# Fitting a minibinder to human gamma-glutamylcyclotransferase

This site on human gamma-glutamylcyclotransferase poses a problem of mixed chemistry. Its strands display aliphatic and aromatic side chains beside acidic residues and polar loops, so a binder has to cover the nonpolar surface without stranding groups that need hydrogen bonds. All structures and binding outcomes described here are predicted, not measured.

Target sequence: MANSGCKDVTGPDEESFLYFAYGSNLLTERIHLRNPSAAFFCVARLQDFKLDFGNSQGKTSQTWHGGIATIFQSPGDEVWGVVWKMNKSNLNSLDEQEGVKSGMYVVIEVKVATQEGKEITCRSYLMTNYESAPPSPQYKKIICMGAKENGLPLEYQEKLKAIEPNDYTGKVSEEIEDIIKKGETQTL

Starting 68-residue minibinder: QSAFSPEYAMRIFENMLQQAKDGKVRDPERALQTFQTLMWLMVKDEESRREGEEYLREFIAEIKKQQQ

This is the structural model for those sequences.
Amino acid sequence: MANSGCKDVTGPDEESFLYFAYGSNLLTERIHLRNPSAAFFCVARLQDFKLDFGNSQGKTSQTWHGGIATIFQSPGDEVWGVVWKMNKSNLNSLDEQEGVKSGMYVVIEVKVATQEGKEITCRSYLMTNYESAPPSPQYKKIICMGAKENGLPLEYQEKLKAIEPNDYTGKVSEEIEDIIKKGETQTL
Amino acid sequence: QSAFSPEYAMRIFENMLQQAKDGKVRDPERALQTFQTLMWLMVKDEESRREGEEYLREFIAEIKKQQQ
């Protein structure tokens, strides 16, 4: 079910905004856990940025038990992600989920390009102070599943698969464990 | 309220500076890149750029002190 271009001819309007996701919210089932109305808009590229993983303010995520995704400006590099069309009524909830009030992430506006070259402006997030740290196996798995599901470029999918996870062997939430099980049993 | 207002940008820069003053910056090179990234993304007018550059100058000075 990979989508490589825009599916909705209607862009953002007064009732919606665009959100560029590059971490666990690449996966539809994952973003729908807390944002059930999030609608796939397109796959897009953020040029001159690089993906990294880290512990925000030196703290390991209690949800994922490893570094969580962020981005930083890096000329020549690129980050691929999914653009979601979000209801404006969900804007504060999304910021809360991203820990904006506590300073886990800050809100940014980025210009991303579709595979057809159309530039679109999206809300996104990054960490301002973090210690680089590898993601947990479950966090990496969710990211890779989302990248495959939504049709991010194959070369980029291979870069994601090459990320070395940490050695966490415990569990994450039951909901996430179930999502992973579903993905591991599905074949073409 | 607006995530893209000059006031929001200055609050981010002030917080980054305070973290540096508190000795909490974990990766100075990356933090500097991030500060400069946010200046580029969020600062659209000359007055805000001037103010942000003051925060950046102080941030650099604090990071250098932390490196000793």
């Amino acid at each position: 079910m990979a989508n490589s271009g825009c599916k909705d001819v209607t862009g953002p309007d007064e009732e919606s905004f665009l959100y560029f996701a590059y971490g666990s919210n690449l996966l539809t089932e994952r973003i729908h856990l807390r944002n059930p109305s999030a609608a796939f808009f397109c796959v897009a590229r953020l040029q001159d940025f690089k993906l990294d993983f880290g512990n925000s303010q030196g703290k390991t995520s209690q949800t994922w038990h490893g570094g969580i995704a962020t981005i930083f400006q890096s000329p020549g590099d690129e980050v691929w992600g999914v653009v979601w069309k979000m209801n404006k009524s969900n804007l504060n909830s999304l910021d809360e989920q991203e820990g904006v009030k506590s300073g886990m992430y800050v809100v940014i506006e980025v210009k991303v390009a579709t595979q057809e070259g159309k530039e679109i402006t999206c809300r996104s997030y990054l960490m301002t102070n973090y210690e680089s740290a590898p993601p947990s196996p479950q966090y990496k798995k969710i990211i890779c599943m989302g990248a495959k599901e939504n049709g991010l470029p194959l070369e980029y999918q291979e870069k994601l698969k090459a990320i070395e996870p940490n050695d966490y062997t415990g569990k994450v939430s039951e909901e996430i464990e179930d999502i992973i099980k579903k993905g591991e049993t599905q074949t073409l | 309220q607006s995530a893209f207002s000059p006031e929001y940008a200055m609050r981010i820069f002030e917080n980054m500076l305070q973290q540096a003053k508190d000795g909490k910056v974990r990766d100075p090179e990356r933090a500097l890149q991030t500060f400069q990234t946010l200046m580029w993304l969020m600062v659209k007018d000359e007055e805000s750029r001037r103010e942000g550059e003051e925060y950046l100058r102080e941030f650099i000075a604090e990071i250098k002190k932390q490196q000793q």

Initially, the binder's N-terminal loop and first helix lie along target residues Val106 to Glu109 and reach Thr128 and Asn129. The following loop meets target Asn129 to Glu131, while the second helix covers Phe49, Phe72 and Leu126. Each round mutates the parent, the best design so far.

## Round 1: Asp27Phe and Gln33Trp

The Asp27Phe/Gln33Trp variant's predicted grip on the target is far looser than before. Binder loop residue Asp27 only grazes target Tyr130 and Ser132, whereas phenylalanine rests against Asn129. In the second helix, Trp33 meets target Pro75 instead of Phe72. The binder shifts, losing hydrogen bonds to target Asn129 and Tyr130. Either bulky ring could be responsible, and neither is kept.

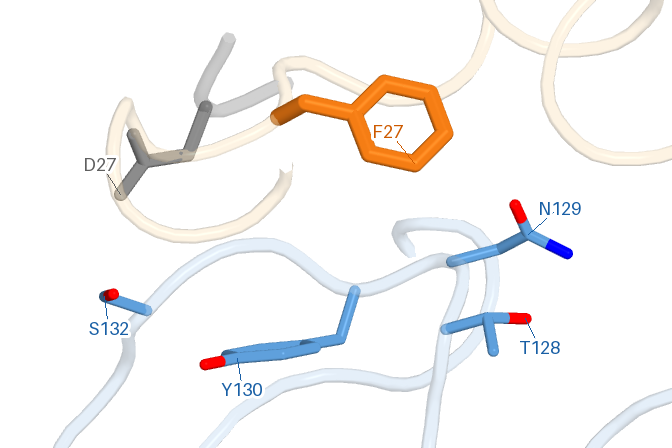
Asp27Phe, with the old side chain gray, the new one orange, and target Thr128, Asn129, Tyr130 and Ser132 blue. The close-ups each come from a single predicted structure, whose polar contacts are dashed; the description keeps to bonds found in a majority of the models.

## Round 2: Ile12Thr and Asp27Met

After Ile12Thr and Asp27Met, computed affinity is sharply reduced. Ile12, in the first helix, covers target Val106, but neither new residue holds a steady contact. The binder moves, and its Tyr8 loses a hydrogen bond to the backbone of target Val107. Lost nonpolar packing and the altered loop may both contribute. The parent stays.

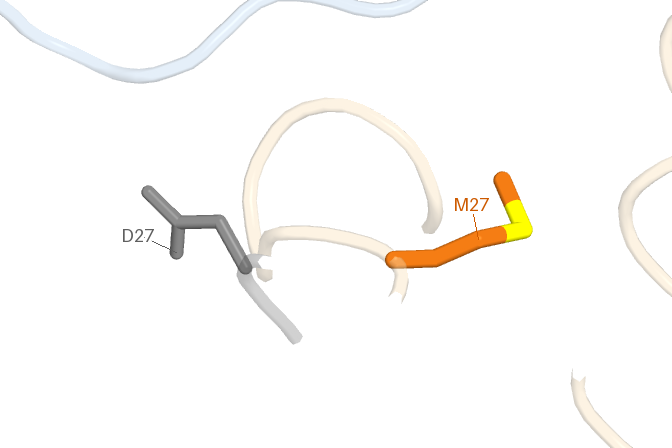
Asp27Met, with the old binder superimposed on the new pose and no target residue near enough to draw.

## Round 3: Phe4Gln and Met42Asn

The Phe4Gln/Met42Asn variant is predicted to bind about as tightly as the parent. Binder Phe4 spans target Val107, Ile108 and Glu109; glutamine touches only Glu109 but hydrogen-bonds to its backbone, perhaps compensating. Binder loop position 42 loses a marginal contact with target Val107. Neither mutation is retained.

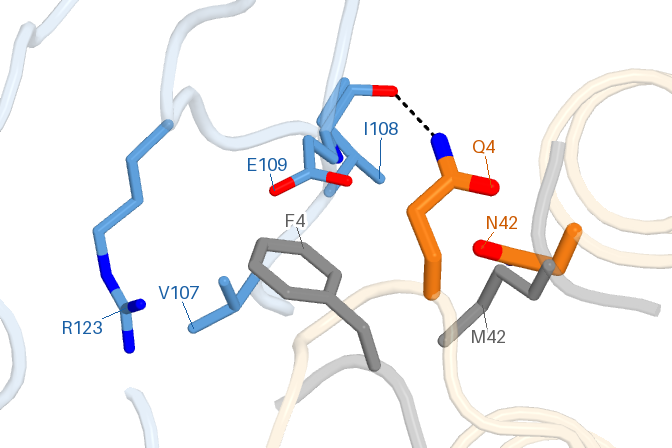
Phe4Gln and Met42Asn with target Val107, Ile108, Glu109 and Arg123.

## Round 4: Arg30Tyr

It would seem that Arg30Tyr leaves predicted affinity lower. From the second helix, Arg30 forms a salt bridge with target Asp52 and a hydrogen bond with Tyr130. Tyrosine preserves the packing against target Phe72 and Tyr130, but drops the latter bond and offers Asp52 only a neutral hydrogen bond. The charge pairing probably matters, and arginine stays.

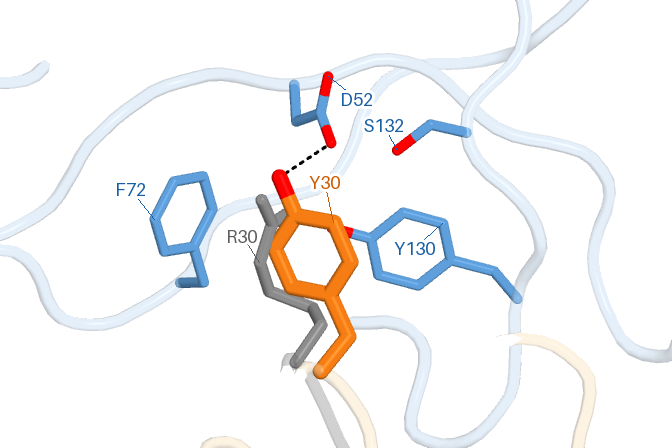
Arg30Tyr with target Asp52, Phe72, Tyr130 and Ser132.

## Round 5: Phe4Trp

Our model suggests that Phe4Trp has little effect on recognition of the target. Tryptophan lies across the same target residues as phenylalanine, Val107 to Glu109, so the larger ring apparently finds nothing more to exploit. The parent is retained.

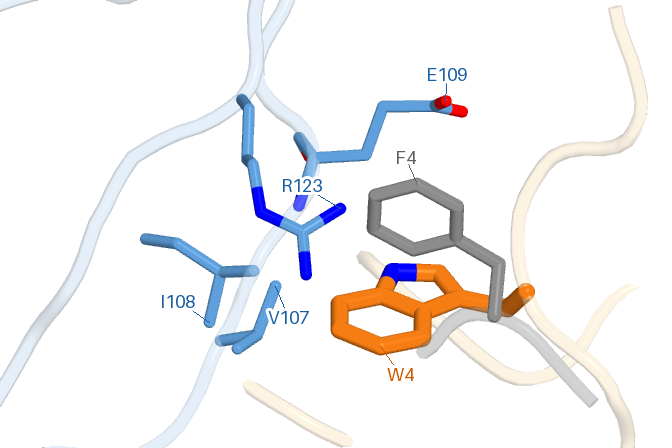
Phe4Trp with target Val107, Ile108, Glu109 and Arg123.

## Round 6: Phe4Leu

The Phe4Leu variant's modelled grip is slightly tighter than before. Leucine stays against target Glu109 but gives up Val107 and Ile108, so the contacts do not explain the gain. This variant becomes the parent.

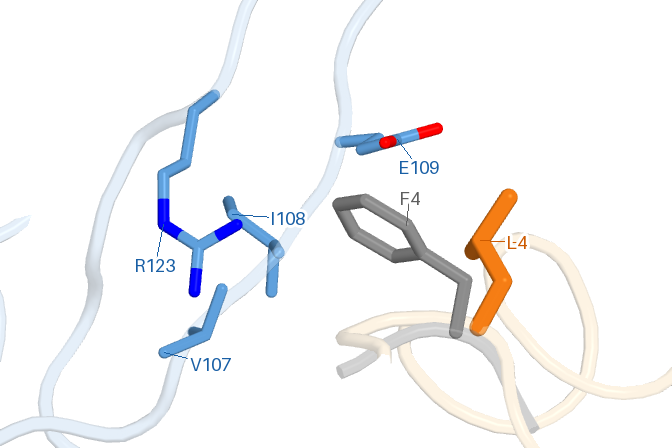
Phe4Leu with target Val107, Ile108, Glu109 and Arg123.

## Round 7: Ala3Val

Expected affinity after Ala3Val is essentially unchanged. In the N-terminal loop, Ala3 merely brushes target Arg123, while Val3 contacts Glu109 and bonds to it through the binder backbone. Binder Arg26 loses its backbone hydrogen bond to target Asn129, possibly cancelling any benefit. Alanine remains.

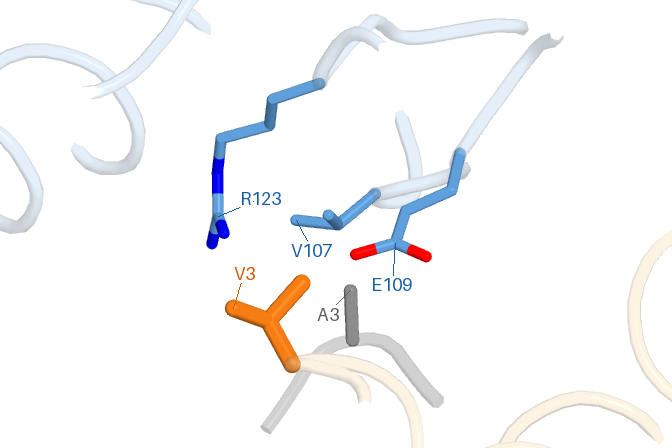
Ala3Val with target Val107, Glu109 and Arg123.

## Round 8: Leu4Tyr and Gln66Leu

With Leu4Tyr and Gln66Leu, the modelled complex is slightly less tight than the parent's. Tyr4 keeps the contact with target Glu109 and adds a hydrogen bond to its backbone. Position 66, in the binder's third helix, has no stable target contact in either form. These contacts leave the decline unexplained, and both mutations are dropped.

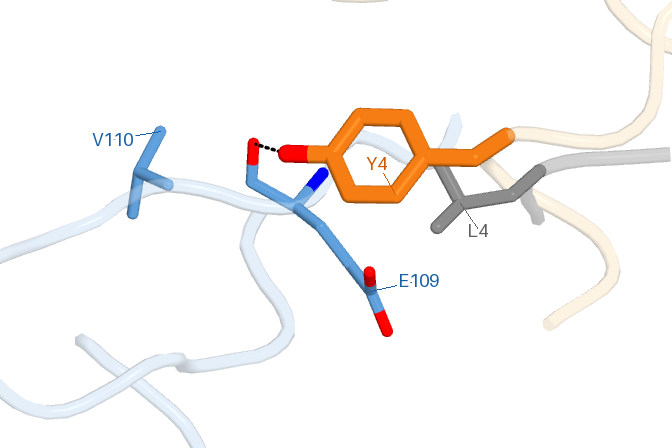
Leu4Tyr with target Glu109 and Val110.

## Round 9: Leu4Phe and Ala31Met

Leu4Phe and Ala31Met together appear to leave computed affinity slightly higher. The restored Phe4 reaches target Ile108 as well as Glu109. In the second helix, Ala31 scarcely reaches target Thr128, whereas the longer methionine lies against Asn129, as binder Arg26 now does too. Added packing at either site could explain the gain. Both mutations enter the parent.

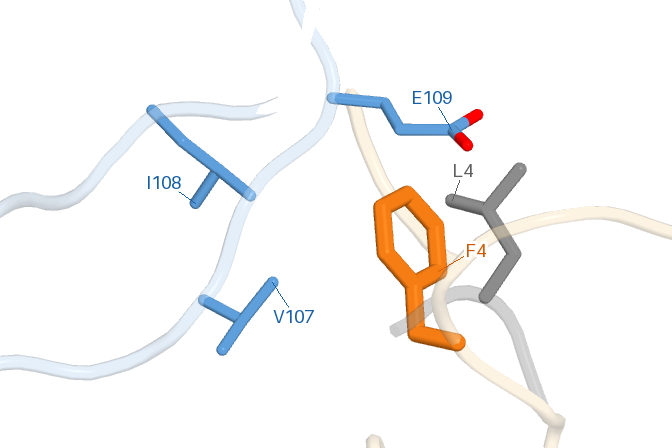
Leu4Phe with target Val107, Ile108 and Glu109.

## Round 10: Thr34Ala and Trp40Tyr

Our model suggests that Thr34Ala with Trp40Tyr enhances recognition of the target. Both lie in the second helix. Ala34 preserves threonine's contact with target Thr128, and Tyr40 settles against Phe49 and Gln73, where the parent's tryptophan only skims Gln73. Binder Gln33 and Thr37 gain contact with target Phe72, and Thr37 bonds to the Gln73 backbone, although some packing on Asn129 and Glu131 is lost. Smaller side chains may let the helix seat better, but their contributions cannot be separated. Both carry forward.

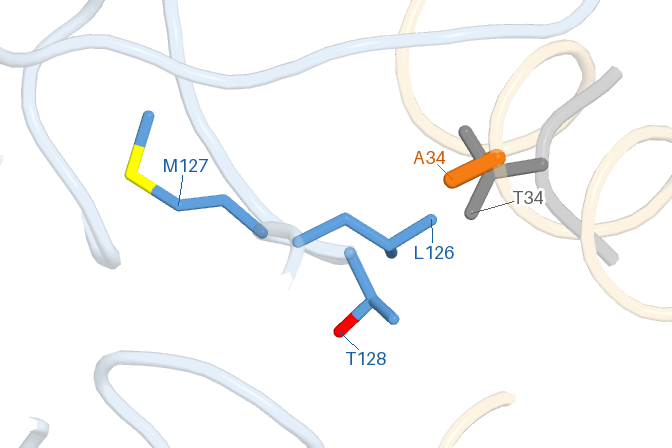
Thr34Ala with target Leu126, Met127 and Thr128.

## Round 11: Ser2Glu and Gln19Glu

The Ser2Glu/Gln19Glu variant's predicted grip is about the same as before. Near the binder's N-terminus, Glu2 loses serine's hydrogen bond to target Glu109, plausibly because like charges repel. In the first helix, Glu19 bonds to target Asn129 as glutamine does. Neither mutation is adopted.

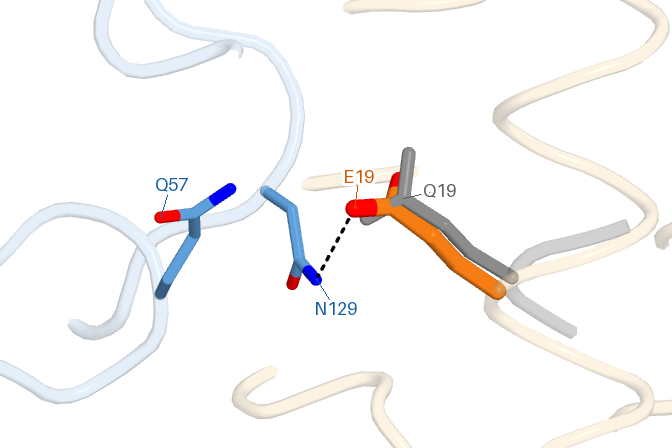
Gln19Glu with target Gln57 and Asn129.

## Round 12: Arg26Asn and Gln33Phe

After Arg26Asn and Gln33Phe, modelled affinity is roughly unchanged. In the binder loop, Asn26 forfeits arginine's salt bridge with target Glu131 but adds a hydrogen bond to Asn129, perhaps an even trade. Binder Phe33 rests on target Phe72 as glutamine does. The parent stands.

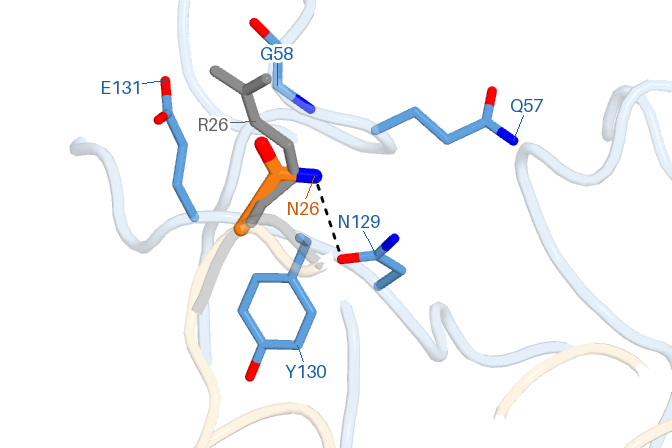
Arg26Asn with target Gln57, Gly58, Asn129, Tyr130 and Glu131.

## Round 13: Arg26Lys and Met31Ala

The Arg26Lys/Met31Ala variant is expected to bind about as tightly as the parent. Of arginine's contacts across the target's loops and Tyr130 and Glu131, Lys26 is left only touching Glu131, without the salt bridge. Binder Ala31 no longer reaches target Asn129. These interactions seem dispensable, but the variant is not carried forward.

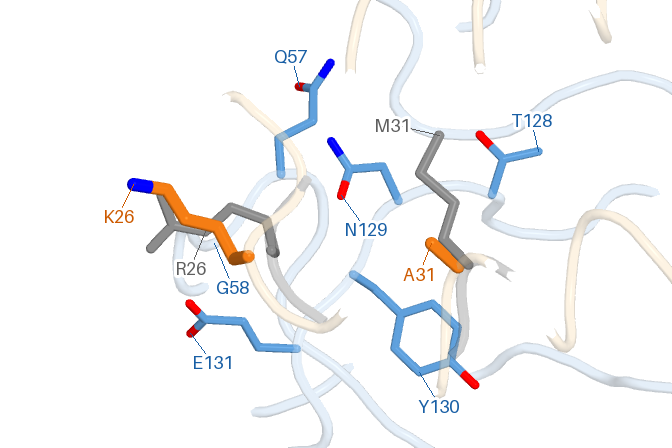
Arg26Lys and Met31Ala with target Gln57, Gly58 and Thr128 to Glu131.

## Round 14: Met16Asn and Asp27Ile

It would seem that Met16Asn and Asp27Ile leave predicted affinity far lower. In the first helix, Asn16 replaces methionine's packing on target Thr128 with a hydrogen bond and touches Asn129. Binder Ile27 loses aspartate's faint contacts with target Asn129 to Ser132, and binder Tyr8 lets go of target Val107. Either a polar group at position 16 or a nonpolar one at 27 could unsettle the fit. Both are discarded.

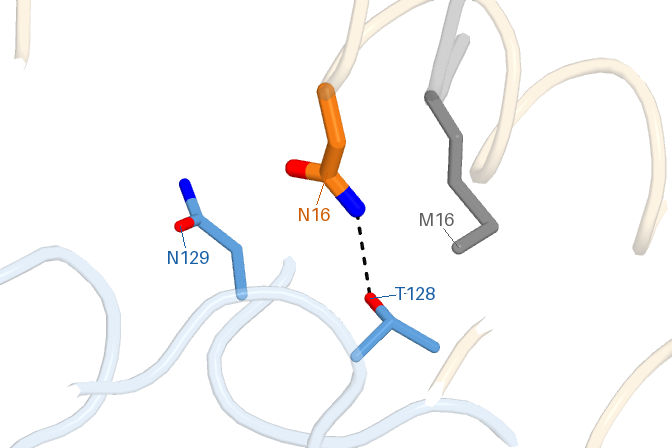
Met16Asn with target Thr128 and Asn129.

## Round 15: Met31Ala

Our model suggests that Met31Ala alone hardly affects recognition. Alanine trades methionine's contact with target Asn129 for a glancing one with Thr128, and binder Gln19 loses its hydrogen bond to Asn129. Methionine therefore appears to add little in this background, although the parent keeps it.

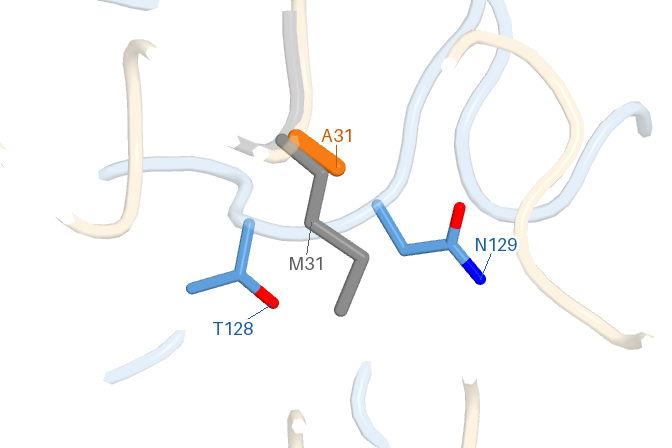
Met31Ala with target Thr128 and Asn129.

## What the target wants from a binder

The best design comes from round 10 and is predicted to bind far better than the start, from which it differs by Ala31Met, Thr34Ala and Trp40Tyr.

Final sequence: QSAFSPEYAMRIFENMLQQAKDGKVRDPERMLQAFQTLMYLMVKDEESRREGEEYLREFIAEIKKQQQ

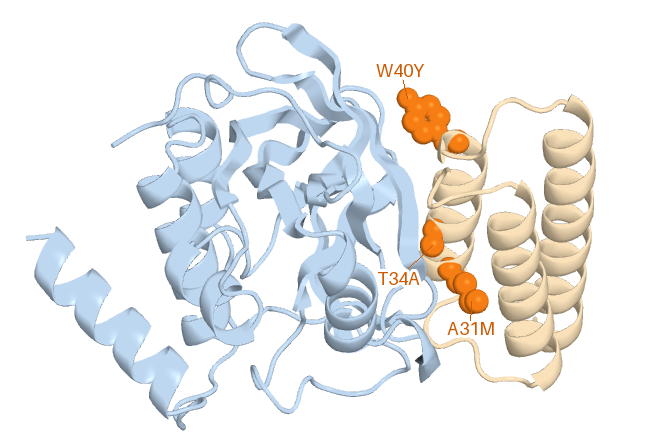
The final complex, with the target pale blue, the binder pale orange, and side chains that differ from the start as orange spheres.

The predictions favor a second helix with arginine at position 30, paired with target Asp52, and the combination of a small Ala34 against target Thr128 and an aromatic Tyr40 against Phe49 and Gln73. Binder Thr37, Leu38 and Leu41 complete this face, though they are never varied. In the first helix, the favored designs keep Tyr8 bonded to the backbone of target Val107, with nonpolar Ile12 and Met16 on target Val106 and Thr128. Binder positions 4, 26 and 31 are more permissive, and extra hydrogen bonds alone do not ensure tighter predicted binding.

The predictions disfavor trading the charge of binder Arg30 for tyrosine, and they argue for caution with hydrophobic replacements of Asp27. Every such replacement accompanies a large predicted loss, although always alongside another mutation. Because this aspartate hardly contacts the target, its role may be to shape the binder's own loop where it enters the second helix.